Student: Which surface of the target, the antitoxin PezA from Lachnospiraceae, does this nanobody cover?

The target sequence is: MSEGKKIREVRIALKLTLEEFGSKVGVTKAAMSNIEKGNRNVTEQMRKAICREFNVNYDWLMYGDGEMFSDLPQTFLDELCRQHNMDDFDRQLIEFYLTLDAGCREALKKHIRETLSHKKDSPQ

The starting nanobody is: EVKLVESGGGLVQPGGSLRLSCAASGSISRFELMGWYRQTPGKQRDLVADILRSGRILYGDSVKGRFTISRDNTKNTVYLQMNSLKPEDTAVYYCYGYTSSDVKYWGQGTQVTVSS

This is the structural model for those sequences.
Amino acid sequence: MSEGKKIREVRIALKLTLEEFGSKVGVTKAAMSNIEKGNRNVTEQMRKAICREFNVNYDWLMYGDGEMFSDLPQTFLDELCRQHNMDDFDRQLIEFYLTLDAGCREALKKHIRETLSHKKDSPQ
Amino acid sequence: EVKLVESGGGLVQPGGSLRLSCAASGSISRFELMGWYRQTPGKQRDLVADILRSGRILYGDSVKGRFTISRDNTKNTVYLQMNSLKPEDTAVYYCYGYTSSDVKYWGQGTQVTVSS
């Protein structure tokens, strides 16, 4: 599925007109129509704006991987990180973990539990 | 003009199941999205489930894992299978459709009551 068609599916799922959707991401109705039709390329800035404004999963939009919408709103993650004094790397780790499939998460948890269950990770 | 008619509502005990149907008077292929909303008195309508033309399905958080939306294009009907019903699921359930021309169609609603 083309990226333009994916963006159209996002707009339809949100039940927004071209004008309403475009206004939220800073483009005209005509620009949105051309993007959806594939007559205009989707820039990285546009992808990030869509993901931020509508909580769209970037990997889904770009590659078709995972769910259309993220489980956590981007503004929620920003607030959570600010409340807990987390830096950009902390944020990236949270986003990374949330983007893993269930099998990958279980494998990672298993490995971490095995490592943490030892009182020493290396000889003193 | 397309009409949407819900059926299958009723009274059921907690833990029970119901299947709602939404029959369209015309082809449902004209809809980019069809789905279900529900409303309790004094509250706004809440999303229950969407099914997109592509077959992609989206559920509201409170019903995920318990409800299943499906469609039958040959019967022009969308279904909502509701399992493990809770008193909190008591509401009027509305079928709706959304077209490529941004027109929304709503059914009349069907009452679902979950009570012991």

Tutor: Mainly a helix and the following loop, from the target's Arg8 to Thr17, plus Trp60 and Met68. Numbering runs sequentially along each chain, not by an antibody scheme. Every structure and change in binding here is computed, not measured.

Student: Taking the starting nanobody as the current lead, what is the expected affinity change for its lysine 104 to glutamate mutant?

Tutor: A large decrease. Lys104, in CDR3, only grazes the target's Lys15, yet the mutant cannot be placed reliably. That faint contact doesn't explain so large a loss.

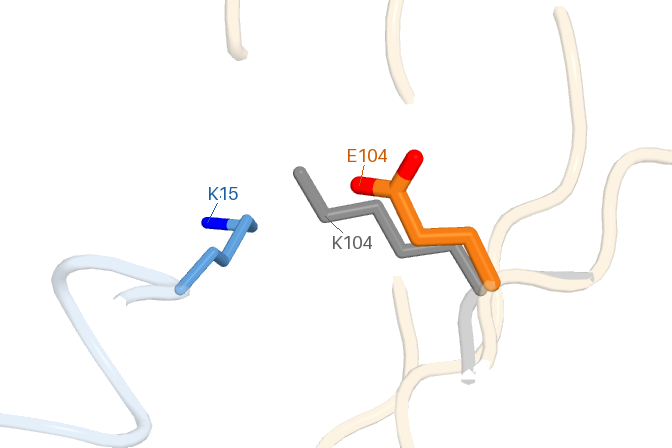
Lysine 104 to glutamate, overlaid on the earlier pose near target Lys15, with the old side chain gray, the new one orange and target residues blue. Here and below, any dashes link polar atoms that lie close in one sampled model; some don't hold up in repeat predictions, and the text doesn't count them.

Student: For tyrosine 96 to arginine, which way does predicted binding move?

Tutor: Sharply downward. Tyr96 in CDR3 rests against the target's Lys15, and the mutant has no dependable pose. A positive charge beside that lysine is probably unwelcome.

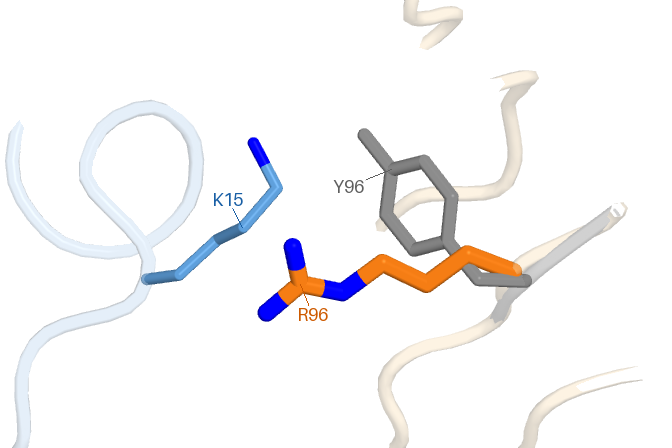
Tyrosine 96 to arginine, overlaid on the earlier pose near target Lys15.

Student: Briefly: arginine 56 to proline and binding?

Tutor: Impairs it, by prediction. Arg56 in CDR2 forms a salt bridge with the target's Glu9 and lies against Trp60 and Met68. The mutant's placement is uncertain. Beyond removing those contacts, proline restricts the backbone and may distort the loop.

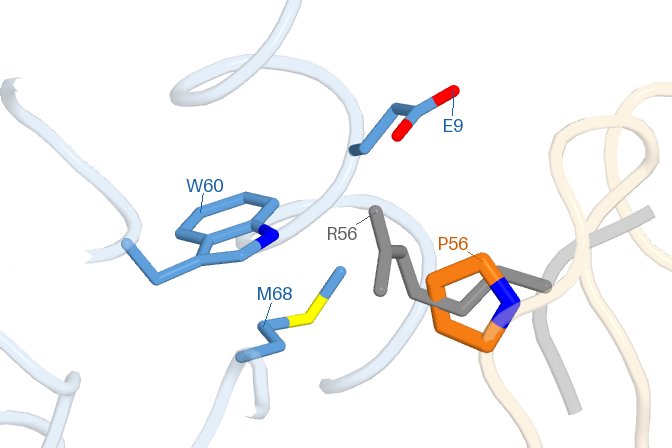
Arginine 56 to proline, with target Glu9, Trp60 and Met68.

Student: What affinity change is expected for tyrosine 98 to valine?

Tutor: A decrease. Tyr98 in CDR3 covers the target's Ile12 and Lys15 and hydrogen-bonds to the Leu16 backbone. Valine keeps only Ile12, apparently too short to span the patch.

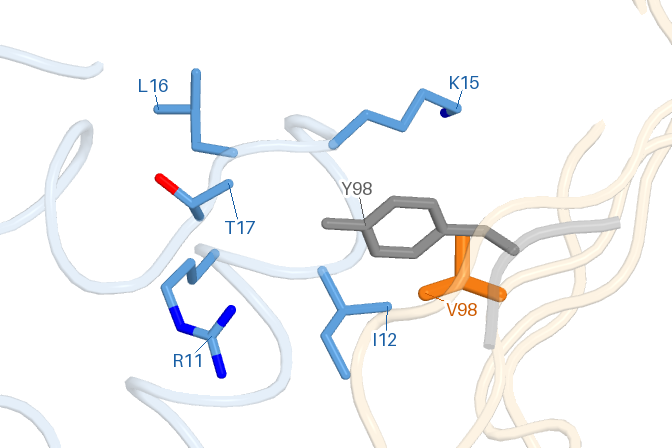
Tyrosine 98 to valine, with target Ile12, Lys15 and Leu16.

Student: Which direction does binding take with leucine 33 to isoleucine?

Tutor: Downward, in the prediction. Leu33 in CDR1 nestles against the target's Ile12 and Lys15, and the mutant finds no convincing pose. Isoleucine is equally hydrophobic but branches nearer the backbone, so shape may matter.

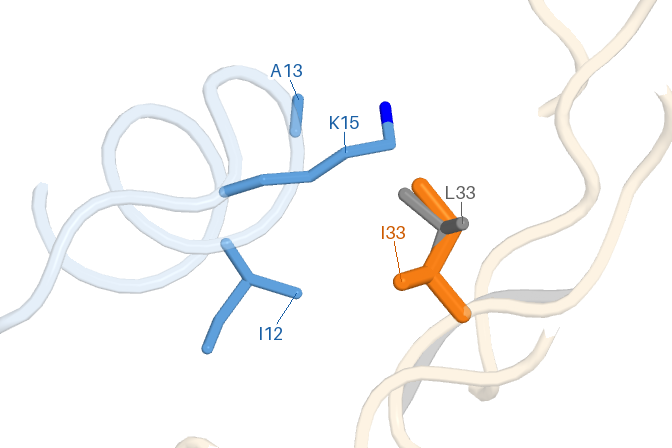
Leucine 33 to isoleucine, with target Ile12, Ala13 and Lys15.

Student: Briefly: threonine 99 to serine plus valine 103 to glutamate?

Tutor: The pair improves predicted binding, and this mutant becomes the current lead. Neither CDR3 position touches the target consistently, before or after, so contacts don't explain the gain, and neither mutation can be credited alone.

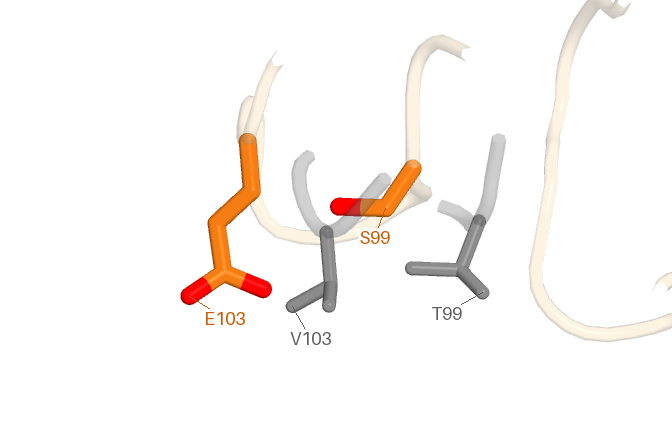
Threonine 99 to serine and valine 103 to glutamate, with no target residue close enough to draw.

Student: What is the expected affinity change for aspartate 50 to glycine?

Tutor: A large decrease. Asp50 in CDR2 makes a salt bridge with the target's Lys15. Glycine has no side chain to offer, and no reliable pose emerges, suggesting that this charge pair anchors the nanobody.

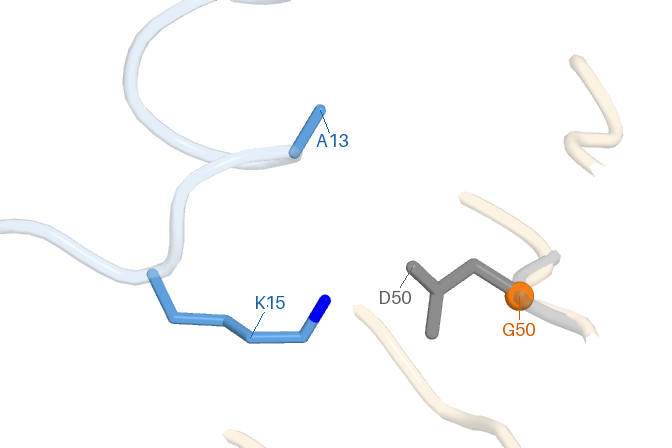
Aspartate 50 to glycine, overlaid on the earlier pose near target Ala13 and Lys15.

Student: Which way does binding go for leucine 33 to isoleucine with aspartate 102 to glutamate?

Tutor: Steeply downward, as modelled. Ile33 keeps the target's Ile12 and Lys15 and adds Ala13. Glu102 in CDR3, like the aspartate, pairs with Arg11 and touches Thr17, while the nanobody's Leu58 newly meets the target's Phe69. These contacts don't explain the drop, though Ile33 is suspect, having fared worse alone.

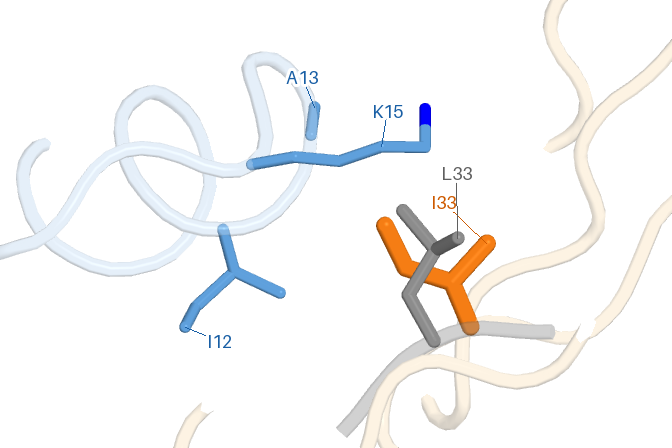
Leucine 33 to isoleucine in the double mutant, with target Ile12, Ala13 and Lys15.

Student: Briefly: aspartate 50 to tryptophan plus serine 54 to asparagine?

Tutor: They greatly impair predicted binding. Asp50 paired with the target's Lys15, and Ser54, also in CDR2, hydrogen-bonded to Glu9; now the placement is unreliable. Losing the acid again could suffice, but asparagine's share is unknown.

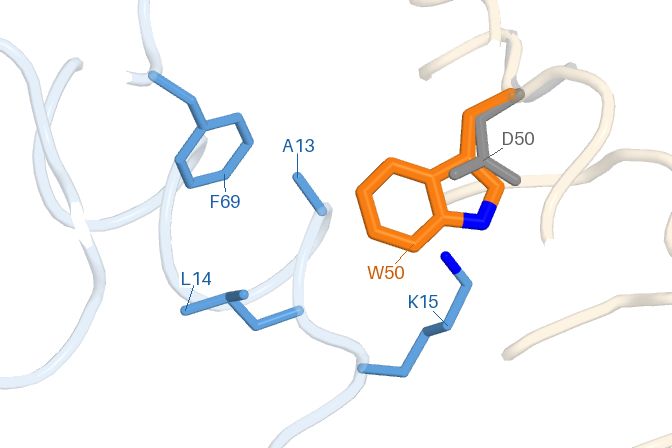
Aspartate 50 to tryptophan, overlaid on the earlier pose near target Ala13, Leu14, Lys15 and Phe69.

Student: What affinity change is expected for tyrosine 98 to glutamate?

Tutor: A large decrease, with no trustworthy pose. Glutamate might seem suited to the target's Lys15, but the ring it replaces probably serves as a nonpolar cover for Ile12 and the lysine's hydrocarbon stem.

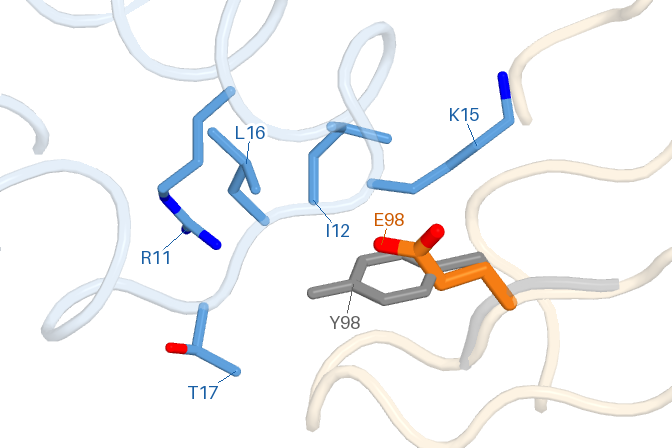
Tyrosine 98 to glutamate, overlaid on the earlier pose near target Ile12, Lys15 and Leu16.

Student: And the direction for leucine 33 to phenylalanine together with tyrosine 98 to glutamate?

Tutor: Far downward, by prediction. Both original residues sit against the target's Ile12 and Lys15, and the mutant cannot be positioned with confidence. Glu98 alone already does this, so we learn little about Phe33.

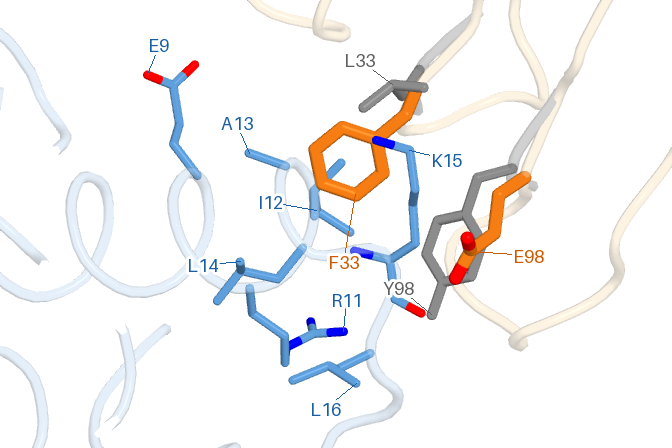
Tyrosine 98 to glutamate and leucine 33 to phenylalanine, overlaid on the earlier pose near target Ile12 and Lys15.

Student: Briefly: arginine 56 to glycine plus tyrosine 96 to phenylalanine?

Tutor: No appreciable predicted effect, so the current lead stays. Gly56 gives up the target's Glu9, Trp60 and Met68, Phe96 still touches Lys15, and the nanobody's Leu58 picks up the target's Phe69. Arg56 seems dispensable in this combination, hinting that proline's problem lies in the backbone.

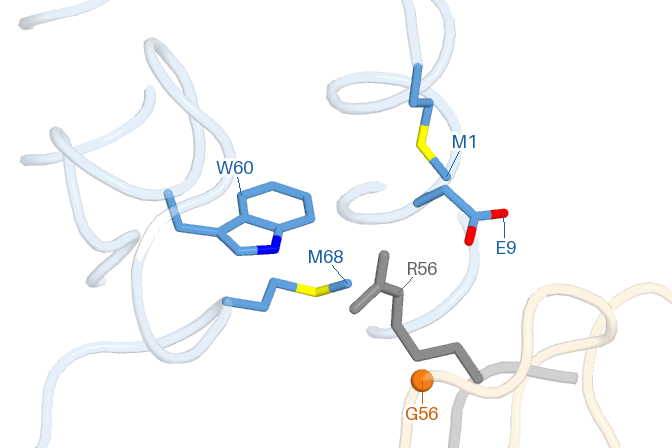
Arginine 56 to glycine, with target Glu9, Trp60 and Met68.

Student: What is the expected affinity change for tyrosine 98 to phenylalanine?

Tutor: An increase, making this the current lead. The hydrogen bond to the target's Leu16 backbone disappears, but the ring now lies against Leu16 as well as Ile12 and Lys15. The nanobody's Asp102 also gains a hydrogen bond to the target's Leu18 backbone. The ring evidently matters more than its hydroxyl.

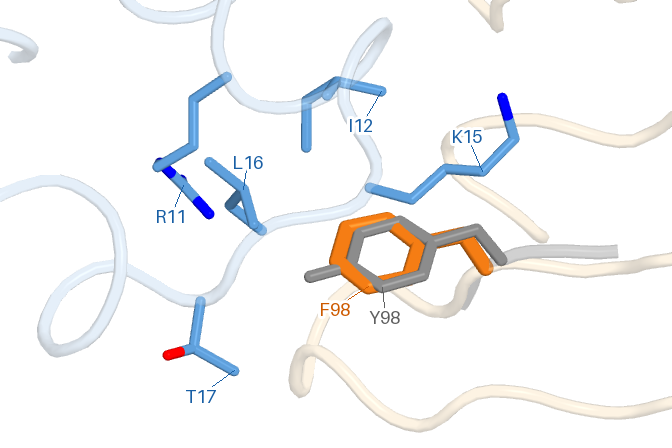
Tyrosine 98 to phenylalanine, with target Ile12, Lys15 and Leu16.

Student: Which way does binding move for aspartate 102 to glutamate by itself?

Tutor: Upward, as computed, and this mutant becomes the current lead. It keeps the same partners on the target: Arg11, Thr17 and the Leu18 backbone. The extra methylene may ease their geometry, though the contacts don't show it. This further implicates Ile33 in the earlier pairing, although that mutant still had Tyr98.

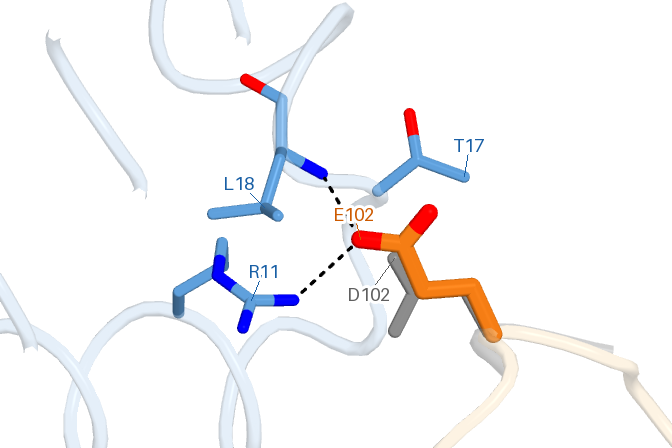
Aspartate 102 to glutamate, with target Arg11, Thr17 and Leu18.

Student: Briefly: tyrosine 96 to phenylalanine alone?

Tutor: Essentially no effect on predicted binding, so Tyr96 stays. Either ring leans on the target's Lys15, and the hydroxyl appears to add little.

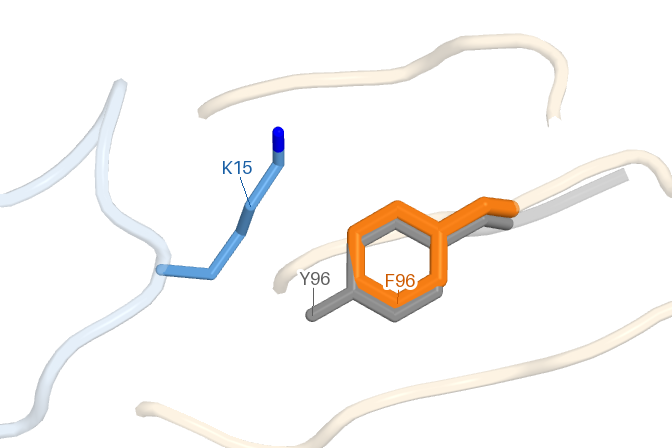
Tyrosine 96 to phenylalanine, with target Lys15.

Student: What affinity change is expected for glutamate 32 to tryptophan?

Tutor: A large decrease. Glu32 in CDR1 forms a salt bridge with the target's Arg8 and touches Ile12. The mutant lacks a credible pose, perhaps from the lost charge, the added bulk or both.

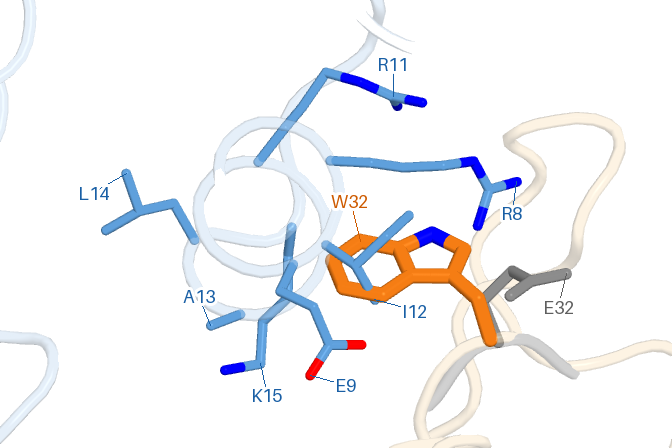
Glutamate 32 to tryptophan, overlaid on the earlier pose near target Arg8 and Ile12.

Student: Which design comes out best overall?

Tutor: The one carrying Phe98, Ser99, Glu102 and Glu103. It has a confidently modelled interface and is predicted to bind far better than the starting nanobody.

Its sequence is: EVKLVESGGGLVQPGGSLRLSCAASGSISRFELMGWYRQTPGKQRDLVADILRSGRILYGDSVKGRFTISRDNTKNTVYLQMNSLKPEDTAVYYCYGFSSSEEKYWGQGTQVTVSS

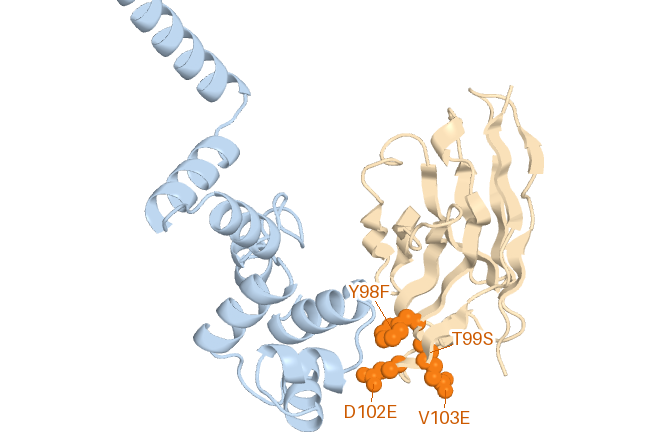
The final complex, with the target pale blue, the nanobody pale orange and the side chains that differ from the start as orange spheres.

Student: So what does this target want from a binder?

Tutor: The predictions favor acids facing its positive charges: the nanobody's Glu32 for Arg8, Asp50 for Lys15 and Glu102 for Arg11. Around the target's Ile12 and Lys15 they favor well-fitted nonpolar surfaces: leucine at 33, phenylalanine at 98 and either tested ring at 96. They also favor keeping the nanobody's Lys104, which finally hydrogen-bonds to the Lys15 backbone, and the Ser99 and Glu103 pair, for unclear reasons.

The nanobody's Tyr37 meets the target's Lys15, and its Leu52 and Ser54 meet Glu9, but none is tested alone. Position 56 looks more forgiving, except toward proline. The predictions argue against removing the acids at 32 or 50, putting charges in place of the rings at 96 or 98, shrinking 98, or using isoleucine at 33.